Biochemist: The target is a lasso peptide biosynthesis PqqD family chaperone from Actinomyces: MANKKAAPLRVQTDYGEVALAPKSGKYWHLNSTAAQILDELQSGGDARSATDALVATYGISAEQASRDVASTIASLHREGLV

The starting nanobody, numbered sequentially, is: QVQLVESGGGLVQAGGSLRLSCTASGRTSSIIFNAWFRQAPGKEREFLATVSWSGTSTYYMDSVKGRFTISRDKGKNTVYLQMDSLKPEDTAVYYCTALRVGRDLTEYWGQGTQVTVSS

Co-folded model of the target and the binder:
């Protein structure tokens, strides 16, 4: 059984959440939106369920949430957090 | 400003052990992670391990898991890397780092300490 991609280490601070990318050892601030999206992906969700979560939390349109999710997932992937 | 000073490097026989120390000075109250990296000649810098400020959360790369242990002495602003079962492949300059949180993240690096593992 091969290990799946290691989940990032995440710490709450007075300045928001900080995540460590396990392969690189680099650190990134997560804003509330990115943290929520990462939570959803780590719980077995996908872009659709993350979009629904943002609509529920922020009251924005599904179209805007979908664009924000896609952009955020791309950034998380480049940062090594997904 | 945070300054980091590594110590404890040196020459050791394969199978041996070393403990590296990293002492922080300056504005240390907002450090949230400490980590160790290494760089062997001709290779890219390699992340090894990290520990949270509380000492309760750690992560290790597979290459050192089970052989290296990162820890903190909360009272001395000091981070350790206990290295056991050393191999010639562990020969490198070892760097400690500290991540300080504020409105931005600031990563501080020590100057490094040489570890040489003879066969």
């Amino acid at each position: 059984m091969a290990n799946k991609k290691a989940a990032p280490l995440r710490v709450q601070t007075d300045y928001g959440e900080v995540a460590l990318a396990p392969k690189s050892g680099k650190y990134w601030h997560l804003n509330s939106t990115a943290a929520q999206i990462l939570d959803e992906l780590q719980s077995g969700g996908d872009a659709r369920s993350a979009t629904d979560a943002l609509v529920a939390t922020y009251g924005i349109s599904a179209e805007q949430a979908s664009r924000d999710v896609a952009s955020t997932i791309a950034s998380l992937h480049r940062e090594g957090l997904v | 400003q945070v300054q980091l000073v590594e110590s404890g490097g040196g020459l050791v026989q394969a199978g041996g052990s070393l403990r590296l120390s990293c002492t922080a000075s300056g504005r240390t109250s907002s450090i949230i992670f400490n980590a160790w990296f290494r760089q062997a000649p001709g290779k890219e810098r390699e992340f090894l391990a990290t520990v949270s400020w509380s000492g309760t959360s750690t992560y290790y790369m597979d290459s050192v898991k089970g052989r290296f242990t990162i820890s903190r002495d909360k009272g001395k602003n000091t981070v350790y890397l206990q290295m056991d079962s050393l191999k010639p492949e562990d020969t490198a300059v070892y760097y400690c780092t500290a991540l300080r949180v504020g409105r931005d993240l600031t990563e501080y690096w020590g100057q490094g300490t040489q570890v040489t593992v003879s066969s």

Structural biologist: All structures and binding effects here are computed predictions, not measurements.

Biochemist: Ser52, in the binder's CDR2, has no steady target contact. Is S52V a predicted downgrade?

Structural biologist: No, a large upgrade, and it becomes the parent. Val52 meets the target's Leu9 and Val11, though binder Ser57 loses its contact with Leu9. Valine probably suits this greasy strand better than a hydroxyl does.

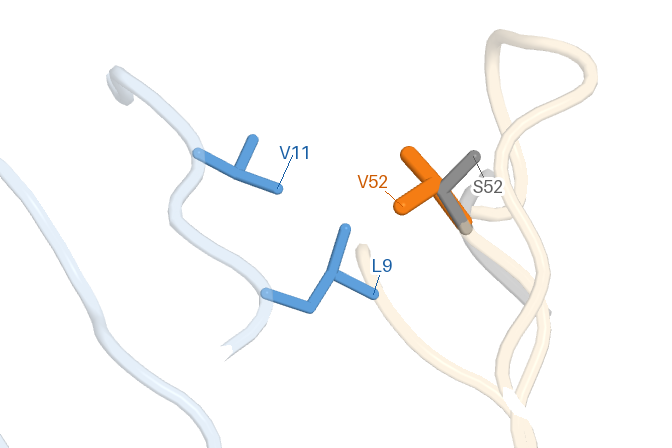
S52V near target Leu9 and Val11, with the old side chain gray, the new one orange and target residues blue. Here and below, any dashes link polar atoms that lie close in one sampled model; the description keeps to bonds found in a majority of the models.

Biochemist: Binder Tyr59 in CDR2 touches target Pro22, and Val101 in CDR3 touches target Thr13, Tyr15 and Val18. Does Y59H with V101Q lose predicted affinity?

Structural biologist: No, it gains a great deal, and both carry forward. His59 adds target Leu9 and hydrogen-bonds to Pro22's backbone. Gln101 gives up Val18 but hydrogen-bonds to target Asp14's backbone. Both plausibly satisfy exposed polar groups in loops, though I can't divide the credit.

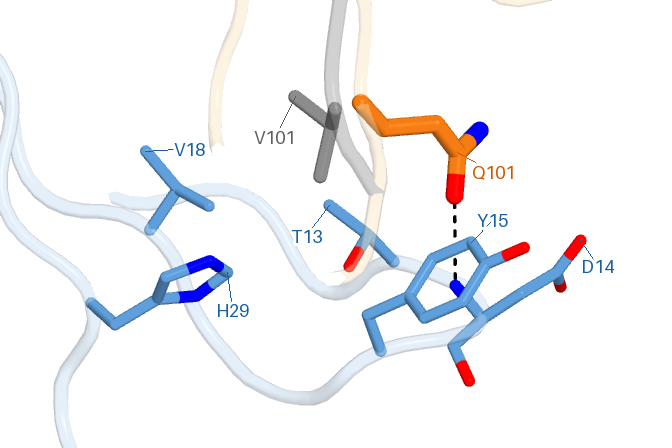
V101Q with target Thr13, Asp14, Tyr15, Val18 and His29.

Biochemist: In CDR3, Gly102's backbone hydrogen-bonds to target His29. Is G102L predicted to strengthen or weaken binding?

Structural biologist: To weaken it greatly, leaving no reliable placement of the binder. The loop may need glycine's small size or backbone freedom.

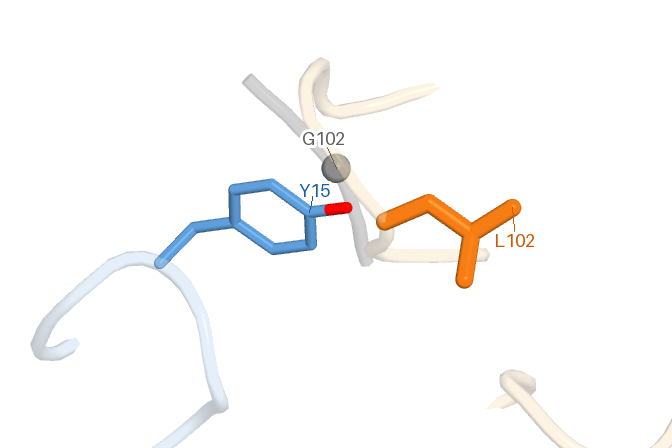
G102L laid onto the parent's pose, near target Tyr15.

Biochemist: Binder Gln101 touches target Thr13 and Tyr15 and bonds to Asp14's backbone. Would Q101I hurt?

Structural biologist: Yes, it's predicted to hurt badly. Isoleucine keeps Thr13 and Tyr15 but cannot make the hydrogen bond, and binder Gly102 and Arg103 lose theirs to target His29. Glutamine's amide seems to anchor the loop.

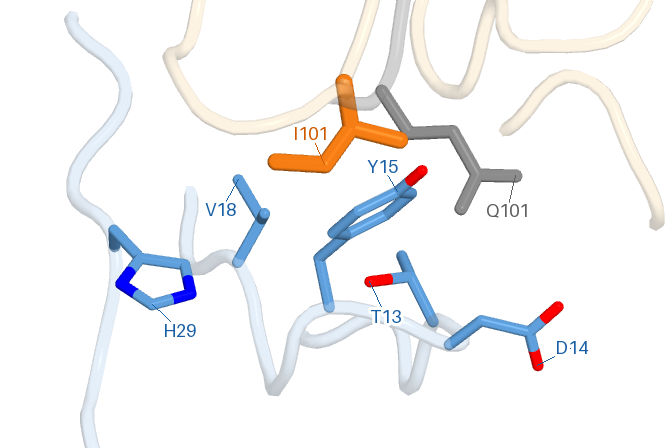
Q101I with target Thr13, Asp14, Tyr15, Val18 and His29.

Biochemist: In CDR2, Val52 contacts target Val11, and Thr58 grazes target Leu9. Should we expect V52L with T58H to be a downgrade?

Structural biologist: Yes, a large one, with no trustworthy pose. Leucine may overfill valine's space, but the histidine could equally be responsible.

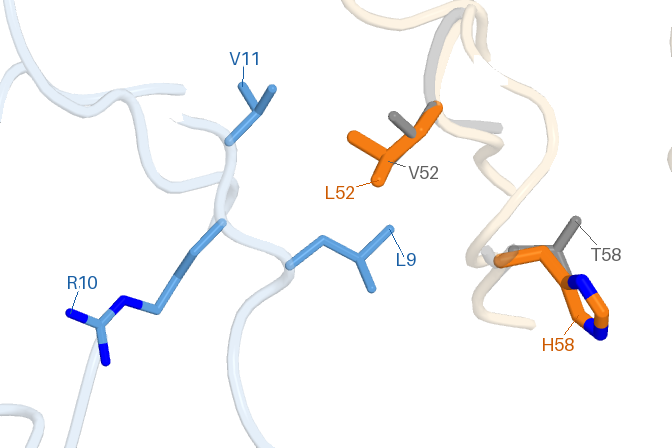
V52L and T58H with target Leu9, Arg10 and Val11.

Biochemist: Binder Gly102 and Arg103 both bond to target His29 through their backbones, and Arg103 touches target Tyr15. Does G102A with R103K lose modelled affinity?

Structural biologist: Yes, a lot. Neither new residue holds a steady target contact. Given G102L, I suspect even a methyl disturbs the loop, though this pair alone can't show that.

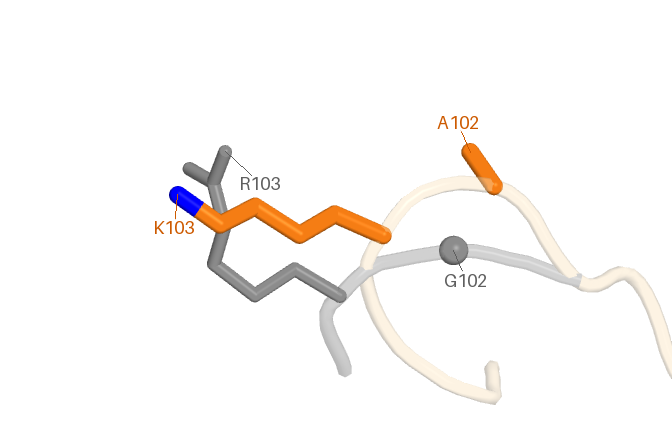
G102A and R103K with the parent laid onto the new pose, and no target residue close enough to draw.

Biochemist: Is Q101K with G102A, replacing the binder residues that bond to target Asp14 and His29, predicted to strengthen or weaken binding?

Structural biologist: To weaken it sharply, and the docking becomes uncertain. Losing either the amide or the glycine could explain that, so lysine itself remains unjudged.

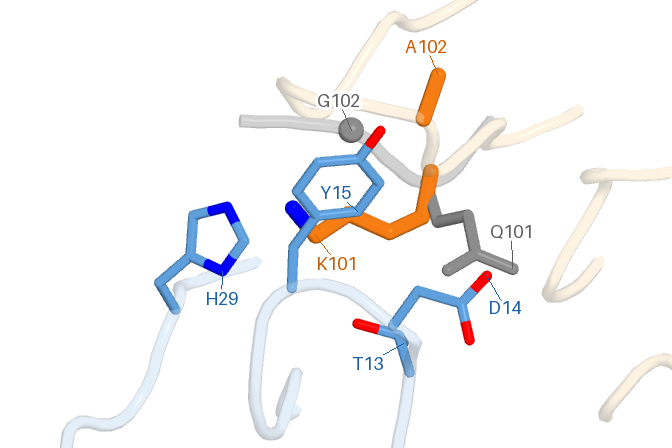
Q101K and G102A laid onto the parent's pose, with target Thr13, Asp14, Tyr15 and His29.

Biochemist: Would R103K alone hurt, given binder Arg103's contacts with target Tyr15 and His29?

Structural biologist: No, likely no real effect, and the parent stays. Lysine keeps both, presumably because it is similarly long and the hydrogen bond uses the backbone. That points to G102A as the trouble in their earlier pairing.

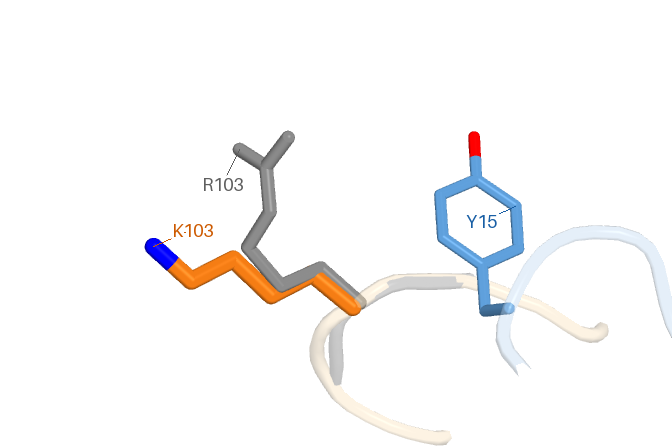
R103K beside target Tyr15.

Biochemist: Leu99 in CDR3 rests against target Tyr27. Is L99Y a computed downgrade?

Structural biologist: Yes, a severe one, without a dependable binding position. A rigid aromatic ring may not fit where leucine does.

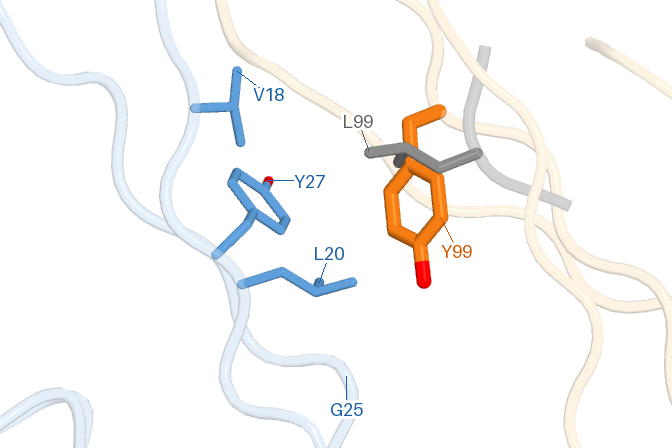
L99Y with target Val18, Leu20, Gly25 and Tyr27.

Biochemist: Does L99N with R103P cost predicted affinity? Those binder positions meet target Tyr27, and Tyr15 and His29, respectively.

Structural biologist: Yes, heavily. Pro103 retains both contacts, but Asn99 only brushes Tyr27, and binder Phe33 trades target Leu9 and Leu20 for Val18. I suspect the loss of leucine's hydrophobic surface, though proline could contribute.

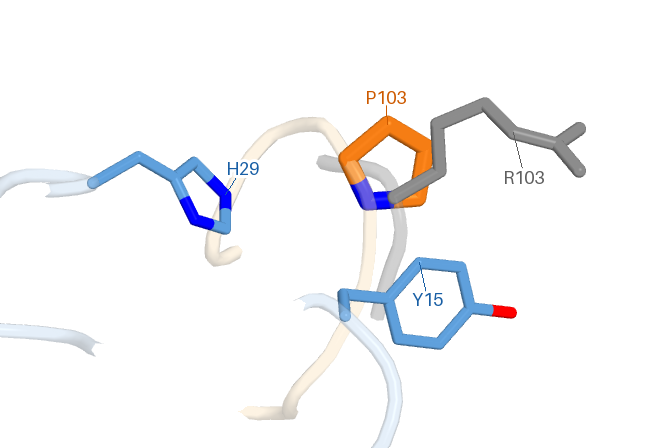
R103P with target Tyr15 and His29.

Biochemist: Thr50 in CDR2 lies against target Leu20. Is T50A predicted to strengthen or weaken binding?

Structural biologist: To strengthen it, and this becomes the parent. Ala50 only skims target Leu9 and Leu20, but binder Phe33 gains target Val18, Phe47 gains Leu20, and Val52 gains Leu9. The smaller side chain probably lets its neighbors settle closer.

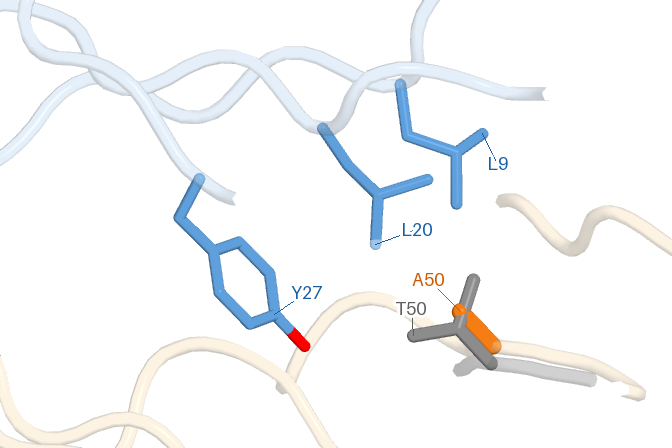
T50A with target Leu9, Leu20 and Tyr27.

Biochemist: Ser57 in CDR2 just grazes target Leu9. Would S57A hurt?

Structural biologist: No, predicted binding is about the same, so we keep serine. Alanine's contact is equally faint, suggesting the hydroxyl contributes little.

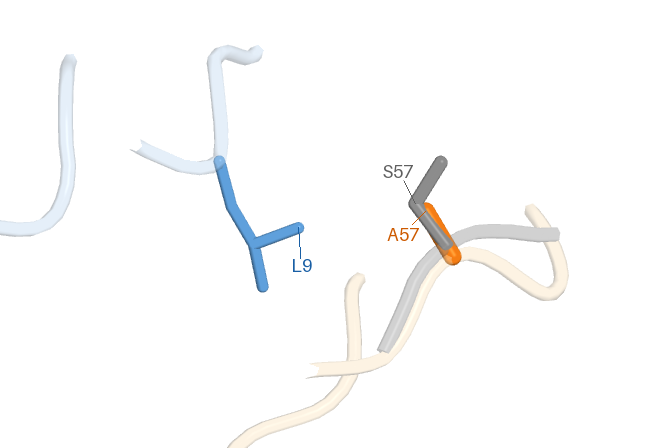
S57A beside target Leu9.

Biochemist: Phe33 in CDR1 touches target Leu9, Val11, Val18, Leu20 and Tyr27, the last shared with binder Leu99. Is F33Y with L99W a predicted downgrade?

Structural biologist: Yes, a major one, and no convincing complex emerges. Burying a hydroxyl in that greasy patch could be costly, but L99Y suggests tryptophan's bulk might be enough by itself.

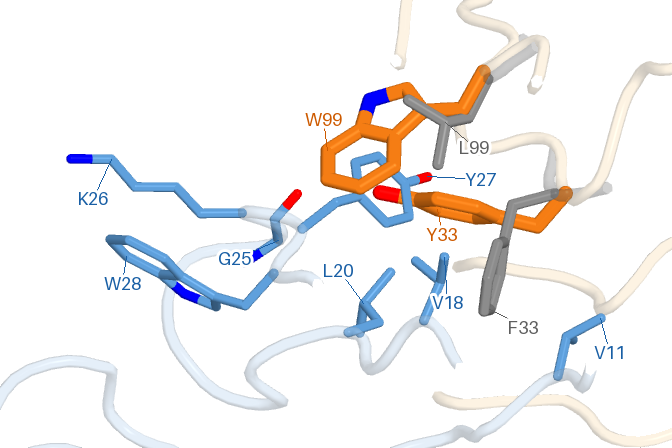
F33Y and L99W laid onto the parent's pose, with target residues including Val11, Val18, Leu20 and Tyr27.

Biochemist: Leu105 in CDR3 contacts target Val18, Tyr27 and His29. Does L105T lose computed affinity?

Structural biologist: Yes, it does. Threonine hardly reaches Val18, binder Gln101 loses target Tyr15, and the backbone bonds from Gly102 and Arg103 to His29 disappear. Leucine's longer hydrophobic side chain probably helps seat the loop.

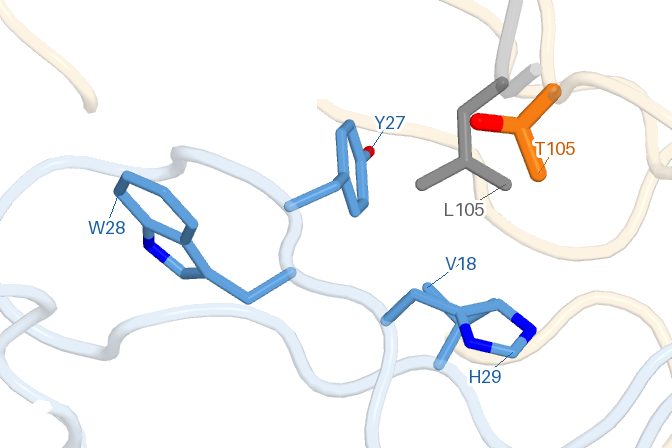
L105T with target Val18, Tyr27, Trp28 and His29.

Biochemist: Glu107 in CDR3 leans on target Tyr27. Is E107L predicted to strengthen or weaken binding?

Structural biologist: To weaken it greatly, with the binder's position left in doubt. The contacts don't explain why, since leucine could in principle lie against an aromatic ring.

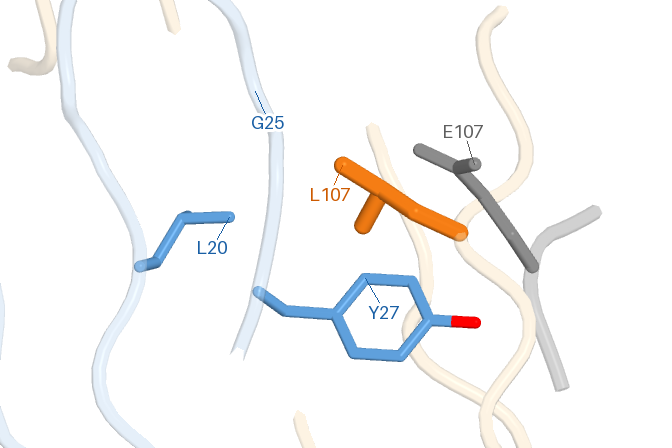
E107L with target Leu20, Gly25 and Tyr27.

Biochemist: Binder Ala50 skims target Leu9 and Leu20, while His59 touches target Leu9 and Pro22 and bonds to the latter's backbone. Would A50Y with H59L hurt?

Structural biologist: Yes, it's expected to hurt badly, and no credible pose remains. Tyrosine may crowd a spot where trimming helped, and leucine cannot make histidine's hydrogen bond. Either could be the cause.

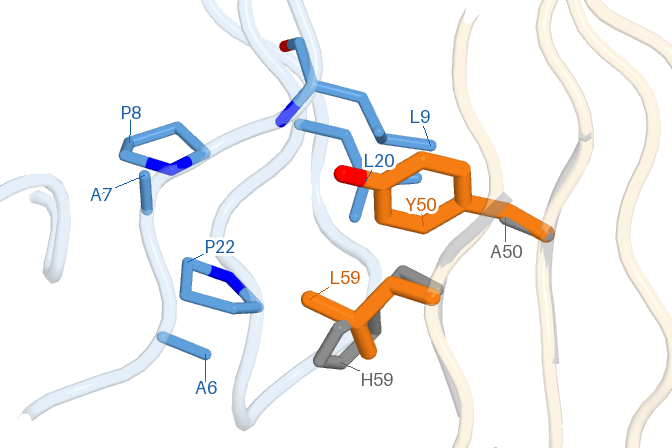
A50Y and H59L laid onto the parent's pose, with target residues including Leu9, Leu20 and Pro22.

Biochemist: Is L99G, removing the binder side chain that rests on target Tyr27, a predicted downgrade?

Structural biologist: Yes, a steep one, with no reliable docking. Larger, polar and smaller replacements have all fared poorly, some with companion mutations, suggesting this spot needs a medium-sized hydrophobe.

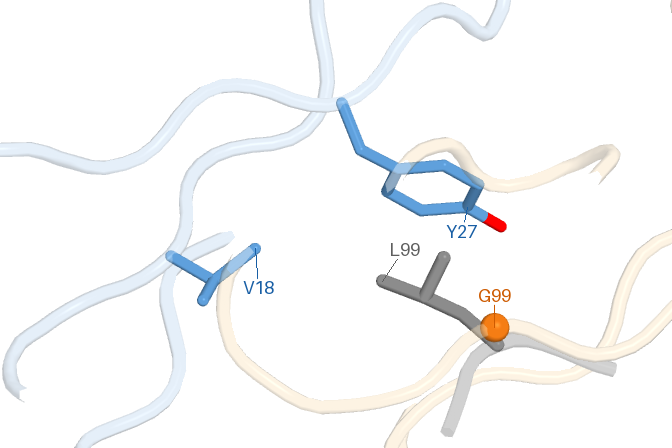
L99G laid onto the parent's pose, with target Val18 and Tyr27.

Biochemist: Binder Arg103 meets target Tyr15 and His29, and Glu107 meets target Tyr27. Does R103K with E107P lose predicted affinity?

Structural biologist: No, it is roughly preserved, and the parent stays. Both positions keep their contacts, though binder Gly102 loses its bond to His29. Glutamate's charge therefore seems dispensable, and why proline is tolerated when leucine isn't remains unclear.

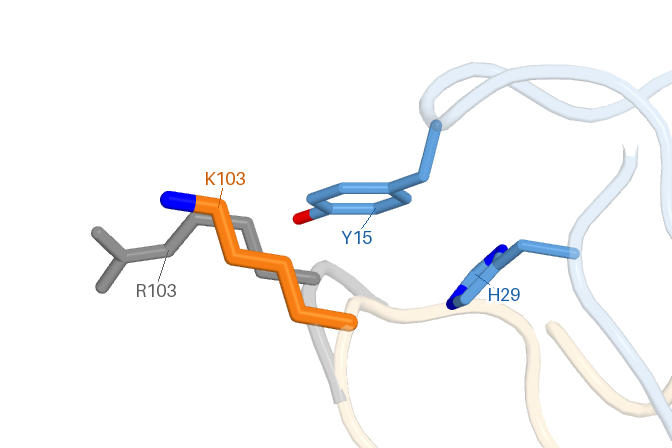
R103K with target Tyr15 and His29.

Biochemist: Which design comes out best overall?

Structural biologist: The one with T50A, S52V, Y59H and V101Q, predicted to bind far better than the start, with a confidently modelled interface: QVQLVESGGGLVQAGGSLRLSCTASGRTSSIIFNAWFRQAPGKEREFLAAVVWSGTSTHYMDSVKGRFTISRDKGKNTVYLQMDSLKPEDTAVYYCTALRQGRDLTEYWGQGTQVTVSS

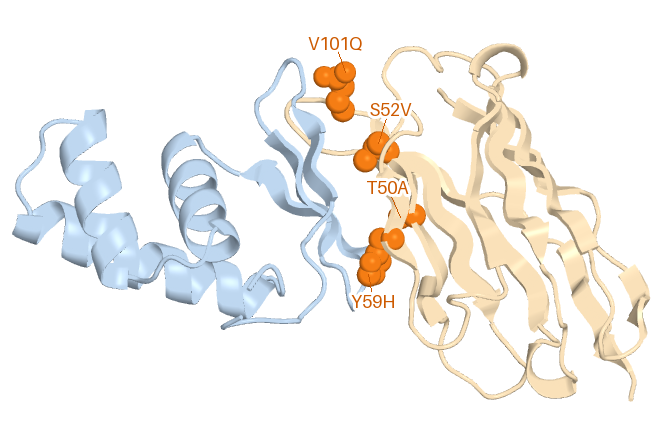
The final complex, with the target pale blue, the binder pale orange and side chains that differ from the start as orange spheres.

Biochemist: What does this target want from a binder?

Structural biologist: The predictions favor hydrophobic side chains fitted closely to the target's strand residues Leu9, Val11, Val18, Leu20 and Tyr27. Binder Phe33 spans that patch, flanked by Ile32, Phe47, Val52, Leu99 and Leu105, while a small alanine at 50 seems to leave them room.

At the edges, they favor hydrogen bonds to the target's loop backbone, from binder Gln101 to Asp14 and probably from His59 to Pro22. Glycine at binder position 102 appears to let CDR3 reach target His29. There is some latitude for alanine at 57, lysine at 103 and, alongside that lysine, proline at 107.

They argue against a side chain at binder position 102, isoleucine in place of Gln101, enlarging or stripping Leu99, threonine at 105 and leucine at 107. Extra bulk at 33, 50 or 52 is also suspect, though it appears only in paired mutations.